# Mutations in a minibinder against a bacterial SRPBCC domain-containing protein

A phenylalanine in a loop was the landmark of the site studied on this target, a bacterial SRPBCC domain-containing protein. The site also took in aromatic residues on strands and a mixture of polar and nonpolar residues on helices. The starting binder was a four-helix minibinder of 80 residues. All structures and binding outcomes here were computer predictions, not measurements.

Target sequence: MTERSFTTTNVVDQTPMEVFDAVNNVRGWWSTDIDGPTDVAGAEFSYHYQDIHRHRFKIVEFVPGETVEWLCVEGYFNFTADPQERTDTRIRFDISPEGEGTRLRFTHVGLTRHHECYDVCANAWGGYVGSSLKTLIATGSGDRNNEVRNAEALQQRH

Starting binder sequence: GHDPESSKEAMRAIQAILREAYGFNDIPEVMELLAEVRRLVDEHGNPEEAREIVEDALRKHPSLEDVMRAVKRAFRERFQ

The two are predicted to dock like this:
Amino acid sequence: MTERSFTTTNVVDQTPMEVFDAVNNVRGWWSTDIDGPTDVAGAEFSYHYQDIHRHRFKIVEFVPGETVEWLCVEGYFNFTADPQERTDTRIRFDISPEGEGTRLRFTHVGLTRHHECYDVCANAWGGYVGSSLKTLIATGSGDRNNEVRNAEALQQRH
Amino acid sequence: GHDPESSKEAMRAIQAILREAYGFNDIPEVMELLAEVRRLVDEHGNPEEAREIVEDALRKHPSLEDVMRAVKRAFRERFQ
């Protein structure tokens, strides 16, 4: 059996273009610590935290209301045996009408359970795409990475 | 030495433990703990004990700052 790439799907009430615009407002659902344009075809943007995590992307497909795809030009975690195992994977958003709403499918193409970082990445994308981005689409405000959220999670440890 | 597959499995288990504890693995302090545990495993080996050390520190210490200190101390005491 071929190992399956991580994927998650949202269905929302907003239009495909509203979903597309929200997807490209990456700082609204992921992090404000992103450098570079996130909404221009061919542009590169990046996230980093110290020398632990770097994730740099190039927008390689950009079809309004339908598709956004990022090539992971560098995916670095200093805590995995191969720190670069995410490099050359892709982030793909597929947007389509569904009933009276819109279907958004997120796929981290090439990220499979063979990757050491699979659980960290799947957890992060599940939260950011499955919850934060969905909330950004619905209300105009996401639940991106921020100090208040992080402090609450650390205090409410299970 | 230790088995590279065993080290990979231990780090994945620690990722899952921290996700269960905090809900998110991308919290800076959680990622700092992951990075430090990786460094200590690389320096000392013993990936199976690393998982136990993290689990024990979480049980004993409510703050992640104290967990980090306890993990570092446990590695020093067990492997120095």

Each mutant was made from the working design, meaning the best predicted binder up to that point. Mutated positions always refer to the binder.

## 1. Positions 20 and 27

The first mutant combined E to V at position 20 with I to A at position 27. E20, in helix 1, had only grazed target H158, while I27, in helix 2, had packed against target N150 and L154.

Predicted affinity fell, and the starting design was kept. The mutant could not be placed reliably on the target, so its contacts were unknown. Shortening the isoleucine may have removed useful packing, but the two mutations were not tested separately.

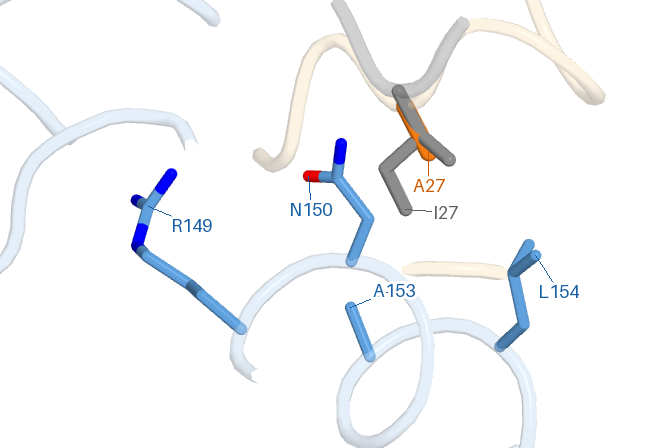
I to A at position 27, with the old side chain in gray, the new one in orange and target R149, N150, A153 and L154 in blue. Dashes in these pictures mark polar contacts in a single prediction; only those that persist from model to model count as bonds in the text.

## 2. Positions 27 and 38

I to T at position 27 was paired with R to Y at position 38, both in helix 2. I27 had touched target N150 and L154. R38 had rested on target F79, the loop phenylalanine, and A81, and had formed a salt bridge with target E116.

This was a far poorer predicted binder and was discarded. Again, no dependable model of the complex emerged. Threonine offers less nonpolar surface than isoleucine, and tyrosine cannot replace a positive charge, so either could have been responsible.

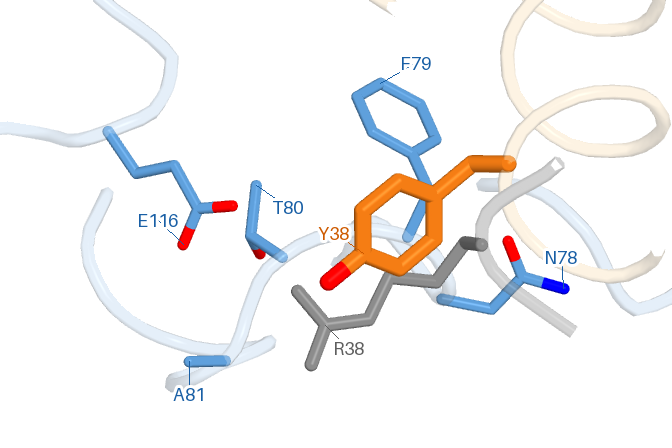
R to Y at position 38, with target F79, A81 and E116.

## 3. Positions 22 and 31

This mutant carried Y to S at position 22 and M to L at position 31. Y22, in the loop after helix 1, had packed against target L154 and R157 and hydrogen-bonded to the latter. M31, in helix 2, had lain against target I52 and H53.

Predicted affinity rose sharply, and both mutations entered the working design. The binder shifted on the target: S22 just brushed target N123, and L31 met target H53, F77 and F79. Binder R12 and Q15 gained contacts with target H115 and C117, respectively, while binder A21, F24 and N25 lost their earlier packing partners. Removing the tyrosine may have freed the binder to move, and leucine plausibly suited the aromatic patch, but neither could be credited alone.

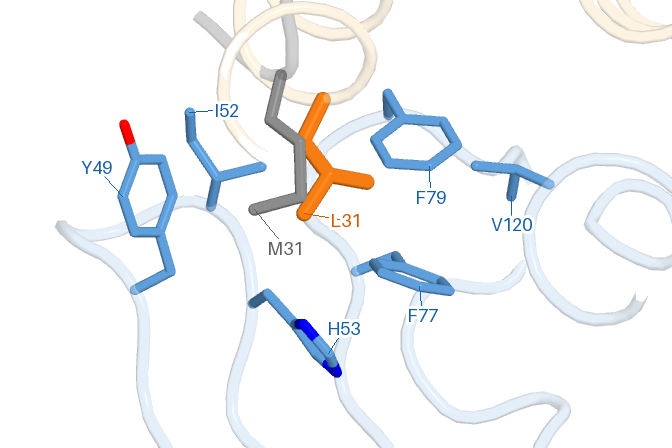
M to L at position 31, with target I52, H53, F77 and F79.

## 4. Positions 24 and 28

Next came F to W at position 24 and P to L at position 28. Loop residue F24 had covered target G127, Y128, S131, S132 and D143, and P28, in helix 2, had touched target Y49.

The mutant was expected to be a stronger binder and became the working design. W24 kept those partners except S132, and L28 stayed on Y49. Binder I27 gained packing with target Y128, while binder Q15 lost target C117. The larger ring may have better filled the space over the target's glycine, and leucine may have offered Y49 more nonpolar surface.

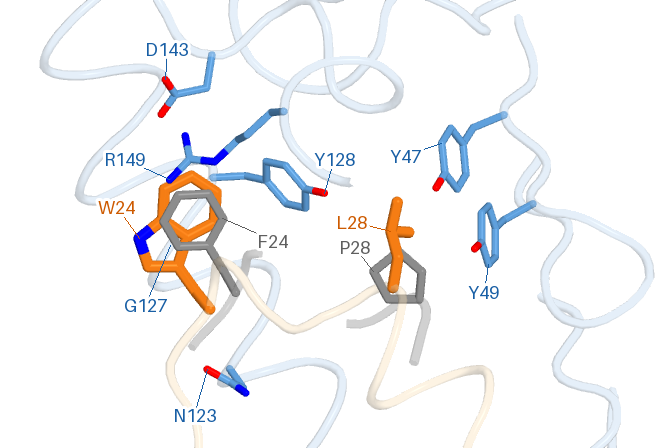
F to W at position 24 and P to L at position 28, with target Y49, G127, Y128 and D143.

## 5. Positions 12 and 16

Helix 1 received R to P at position 12 and A to L at position 16. R12 had hydrogen-bonded to the backbone of target R113 and H115 and leaned on target E116. A16 had made only a glancing contact with target D119.

Predicted binding was much weaker, and neither mutation was kept. The binder moved, and neither new residue held a consistent contact. Binder K8 lost its packing and Q15 lost hydrogen bonds to the target backbone, although binder M11, I14 and L18 found new packing. Proline lacks the backbone hydrogen that a helix needs and probably distorted helix 1, though the bulkier leucine may have contributed.

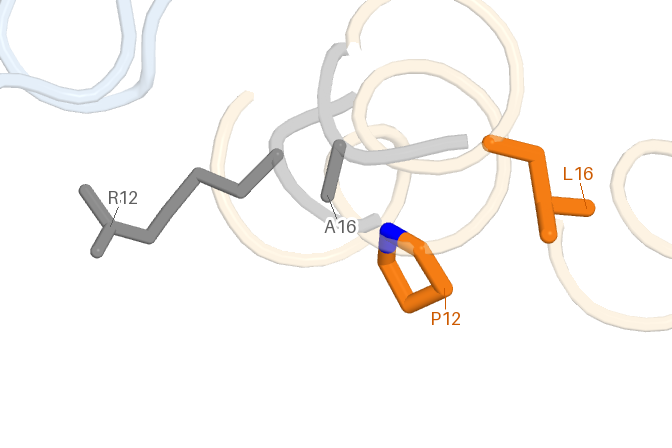
R to P at position 12 and A to L at position 16, with the old binder laid onto the new pose.

## 6. Positions 12 and 26

R to K at position 12 accompanied D to W at position 26. R12 had engaged target R113, H115 and E116, whereas loop residue D26 had no lasting partner in the working design.

Predicted affinity was essentially unchanged, so the working design stood. K12 retained the R113 hydrogen bond and E116 packing but lost H115. W26 reached target A153, L154 and R157. These changes either mattered little or offset each other.

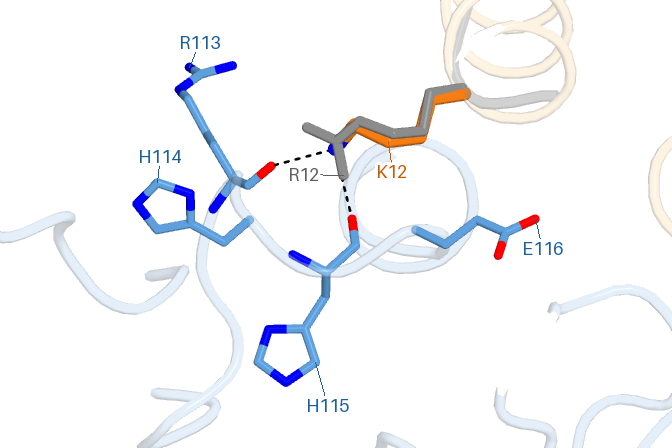
R to K at position 12, with target R113, H114, H115 and E116.

## 7. Positions 26 and 34

The mutations were D to Y at position 26 and L to F at position 34. D26 had made no regular contact, and L34, in helix 2, had packed against target F79 and V120.

Predicted affinity fell steeply, and the mutant was dropped. Y26 lay against target A153 and L154 and hydrogen-bonded to the L154 backbone, while F34 kept the leucine's partners. Some packing was gained elsewhere, but binder W24 exchanged target Y128 and S131 for G126. Because the previous mutant had tolerated a large aromatic at position 26, crowding by F34 seemed the likelier cause.

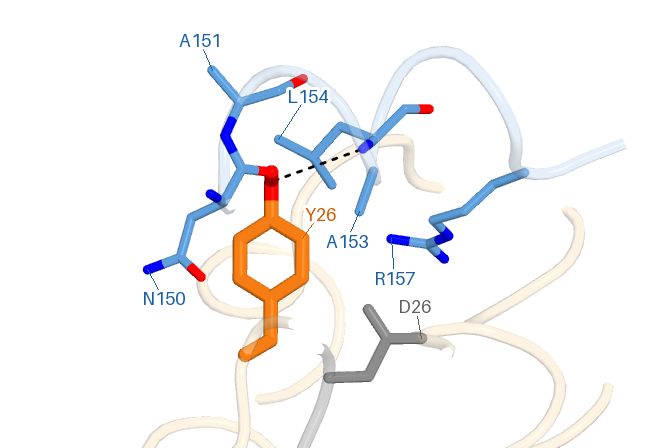
D to Y at position 26, with target A153, L154 and R157.

## 8. Positions 12 and 62

R to Q at position 12 was combined with P to K at position 62. R12 had contacted target R113, H115 and E116. P62, in the loop before helix 4, had not engaged the target.

The mutant was an equally good predicted binder and was not adopted. Q12 kept the H115 hydrogen bond and E116 packing, and binder K8 gained a hydrogen bond to the backbone of target H114. A neutral hydrogen-bond donor apparently sufficed at position 12.

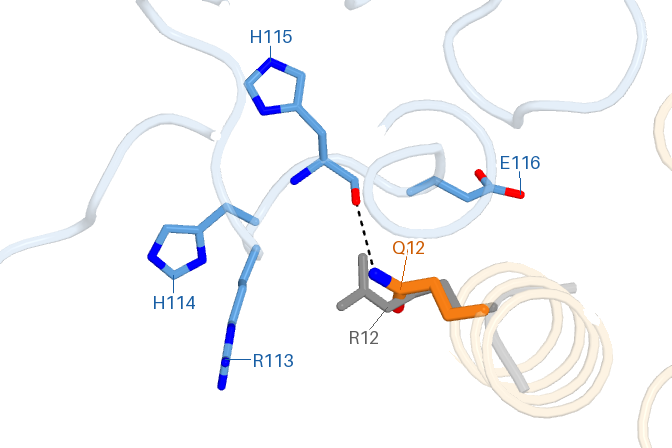
R to Q at position 12, with target R113, H114, H115 and E116.

## 9. Positions 19 and 25

This mutant had R to V at position 19 and N to R at position 25. R19, in helix 1, had packed against target D119 and N123 and formed a salt bridge with D119. Loop residue N25 had scarcely reached target R149.

Predicted binding was stronger, and both mutations were carried forward. V19 sat against target V120 and N123, and R25 formed a salt bridge with target D143. Binder Q15 gained packing with target C117 and D119 and a hydrogen bond to the D119 backbone, while binder L34 lost target V120. The compact valine may have let helix 1 settle closer, and the new charge pair may have secured the loop.

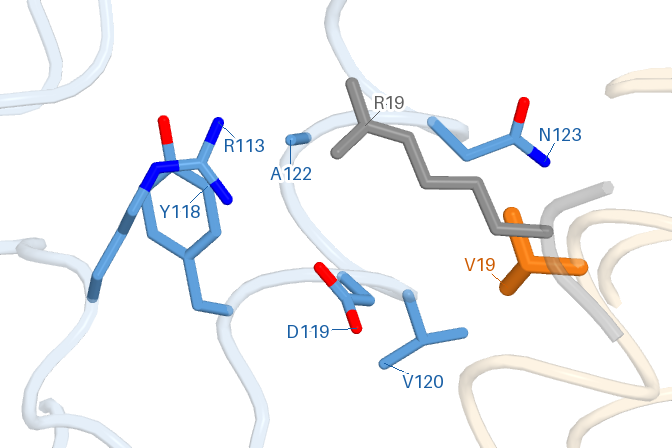
R to V at position 19, with target D119, V120 and N123.

## 10. Positions 32 and 35

Helix 2 received E to T at position 32 and A to S at position 35. E32 had packed against target Y49, hydrogen-bonded to it and to Q50, and formed a salt bridge with target R157. A35 had touched target I52.

Predicted affinity held level, and the working design was retained. T32 kept only the hydrogen bond to Y49. S35 stayed on I52 and added a hydrogen bond to target N78, and binder L31 picked up Y49. The exchanged polar contacts may have been worth little, as is common where water competes for them.

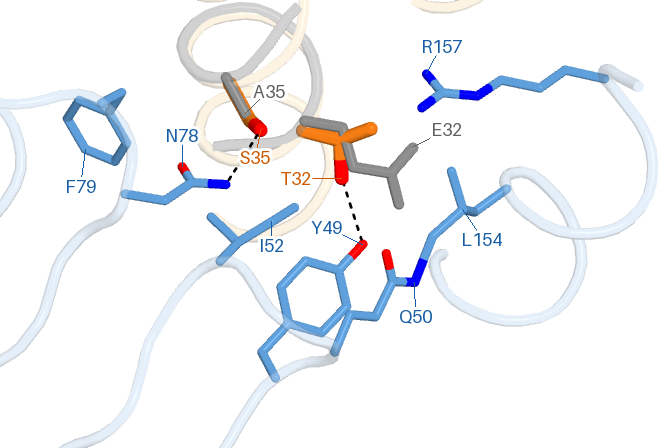
E to T at position 32 and A to S at position 35, with target Y49, Q50, I52, N78 and R157.

## 11. Positions 8 and 26

K to R at position 8 came with D to G at position 26. K8, in helix 1, had leaned on target E116, and D26 had lacked a stable partner.

Expected binding was about the same, and neither mutation was kept. R8 added a salt bridge with E116 and a hydrogen bond to the backbone of target H114, while G26 remained unengaged. Binder Q15 lost its contacts with target D119, which may have cancelled any gain.

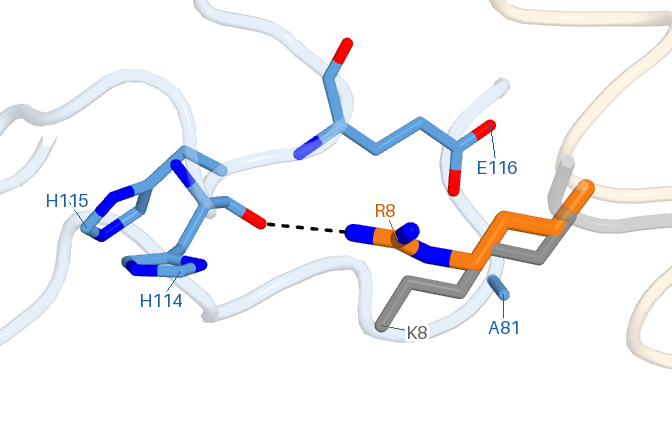
K to R at position 8, with target H114, H115 and E116.

## 12. Positions 32 and 74

E to T at position 32 recurred, now with A to R at position 74. E32 had contacted target Y49, Q50 and R157, while A74, in helix 4, had lain outside the interface.

There was no clear change in predicted affinity, and the working design stayed. T32 again kept only its hydrogen bond to Y49, binder L31 again gained that tyrosine, and R74 found no partner. The salt bridge to target R157 therefore appeared dispensable.

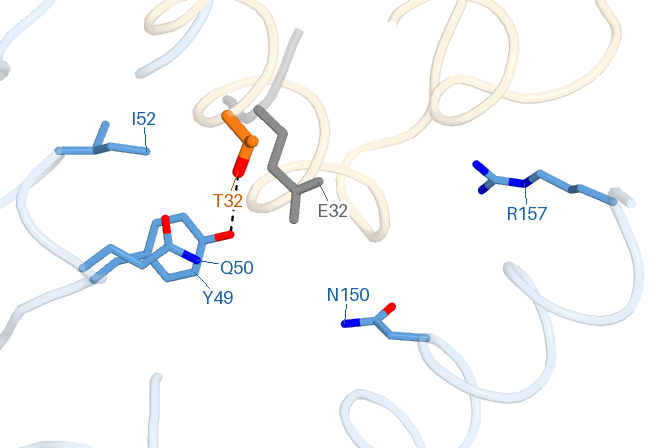
E to T at position 32, with target Y49, Q50 and R157.

## 13. Positions 35 and 68

A to S at position 35 was paired with M to L at position 68. A35 had rested on target I52, and M68, in helix 4, had made no persistent target contact.

The mutant was a comparable predicted binder and was set aside. S35 again added the hydrogen bond to target N78, L68 stayed out of the interface, and binder E32 lost its bond to target Q50. The serine's new bond seemed to bring no net benefit.

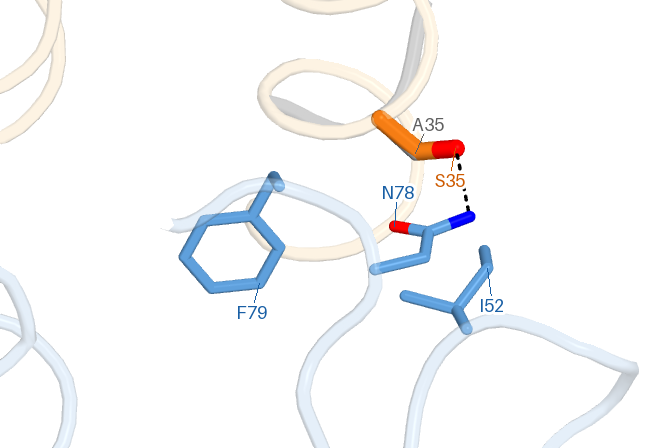
A to S at position 35, with target I52, N78 and F79.

## 14. Positions 8 and 35

K to E at position 8 joined A to S at position 35. The old residues had packed against target E116 and I52, respectively.

Predicted binding was neither stronger nor weaker, leaving the working design in place. E8 remained against E116 despite their like charges, S35 touched I52 and bonded to target N78, and binder R12 gained a hydrogen bond to the backbone of target H114. With lysine, arginine and glutamate faring alike, charge at position 8 appeared unimportant.

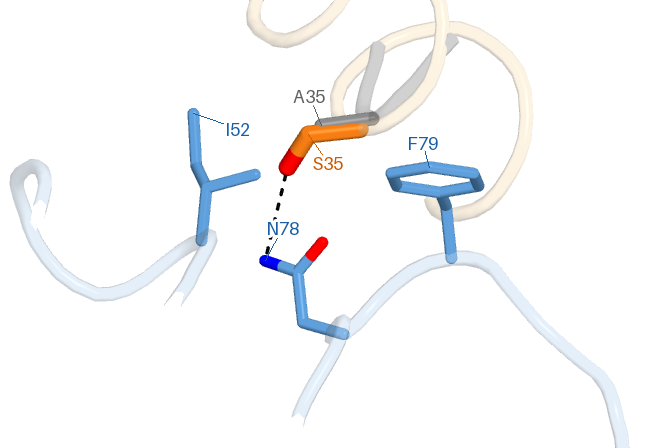
A to S at position 35, beside target I52, N78 and F79.

## 15. Positions 31 and 35

This mutant carried L to E at position 31 and A to Y at position 35. L31 had packed against target F77 and F79, and A35 against target I52.

It was expected to be a weaker binder and was rejected. E31 still lay against both phenylalanines and hydrogen-bonded to target H53, while Y35 touched target I52 and N78. Binder I27 gained target V120, but binder R38 lost its hydrogen bond to the backbone of target T80. Placing a carboxylate against nonpolar rings was probably costly, although the tyrosine's bulk could also have interfered.

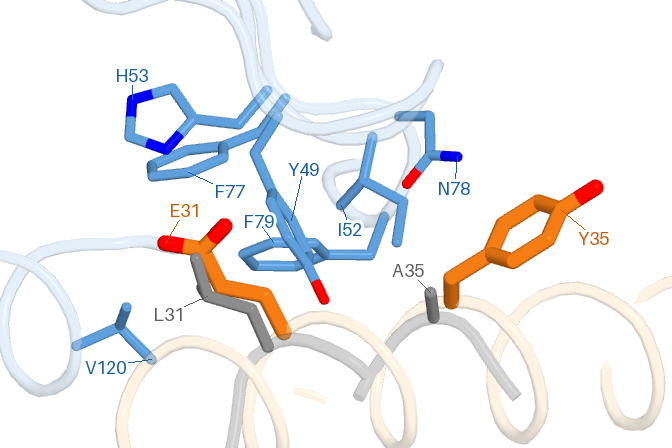
L to E at position 31 and A to Y at position 35, with target I52, H53, F77, N78 and F79.

## 16. Positions 2 and 26

H to P at position 2 was combined with D to G at position 26. Neither loop residue had been in steady contact with the target.

Predicted affinity stayed about where it was, and the mutations were not carried forward. P2 had no partner, and G26 only skimmed target A153. Binder G23 and I27 gained contacts with target N123 and V120, respectively, but binder R25 approached the like-charged target R149, and binder R38 lost its bond to target T80. These small changes may have balanced out.

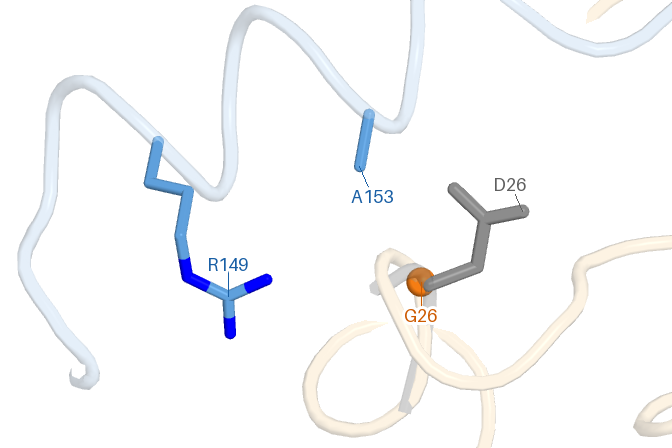
D to G at position 26, with target R149 and A153.

## The final design

The best design was mutant 9, a far better predicted binder than the start, with a confidently modelled interface. It carried R to V at position 19, Y to S at position 22, F to W at position 24, N to R at position 25, P to L at position 28 and M to L at position 31.

Final binder sequence: GHDPESSKEAMRAIQAILVEASGWRDILEVLELLAEVRRLVDEHGNPEEAREIVEDALRKHPSLEDVMRAVKRAFRERFQ

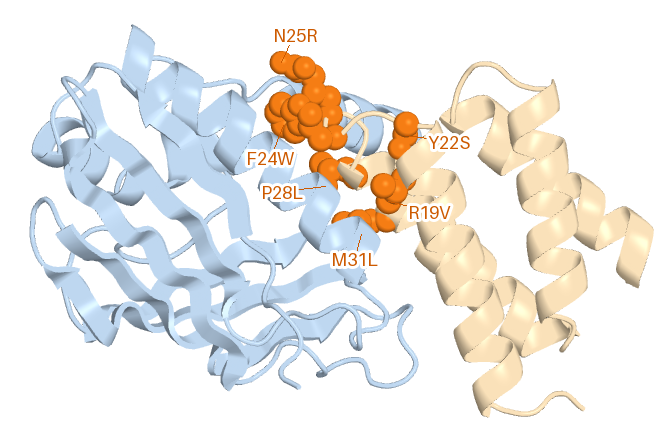
The final complex, with the target in pale blue, the binder in pale orange and the side chains that differ from the start as orange spheres.

## What the predictions favored

The predictions favored a largely aliphatic face on binder helix 2: I27 on target A124 and Y128, L28 on target Y49, L31 on target F77 and F79, and L34 on F79. A small alanine or serine at position 35 suited target I52, and binder R38 hydrogen-bonded to the backbone of the F79 loop. In the binder's loop after helix 1, the favored combination was a small residue at position 22, tryptophan at 24 over target G127 and Y128, and arginine at 25 beside target D143. Helix 1 contributed hydrogen-bond donors to the target backbone at positions 12 and 15, and a compact nonpolar residue at 19 against target V120.

Positions 8, 26 and 32 tolerated some substitutions, and extra contacts from 8 or 26 brought no predicted gain. Because mutations came in pairs, individual effects remained inferences. With that limit, the predictions argued against proline within helix 1, a smaller residue at position 27, a charge at 31, aromatic bulk at 34 or 35, and tyrosine in place of the arginine at 38.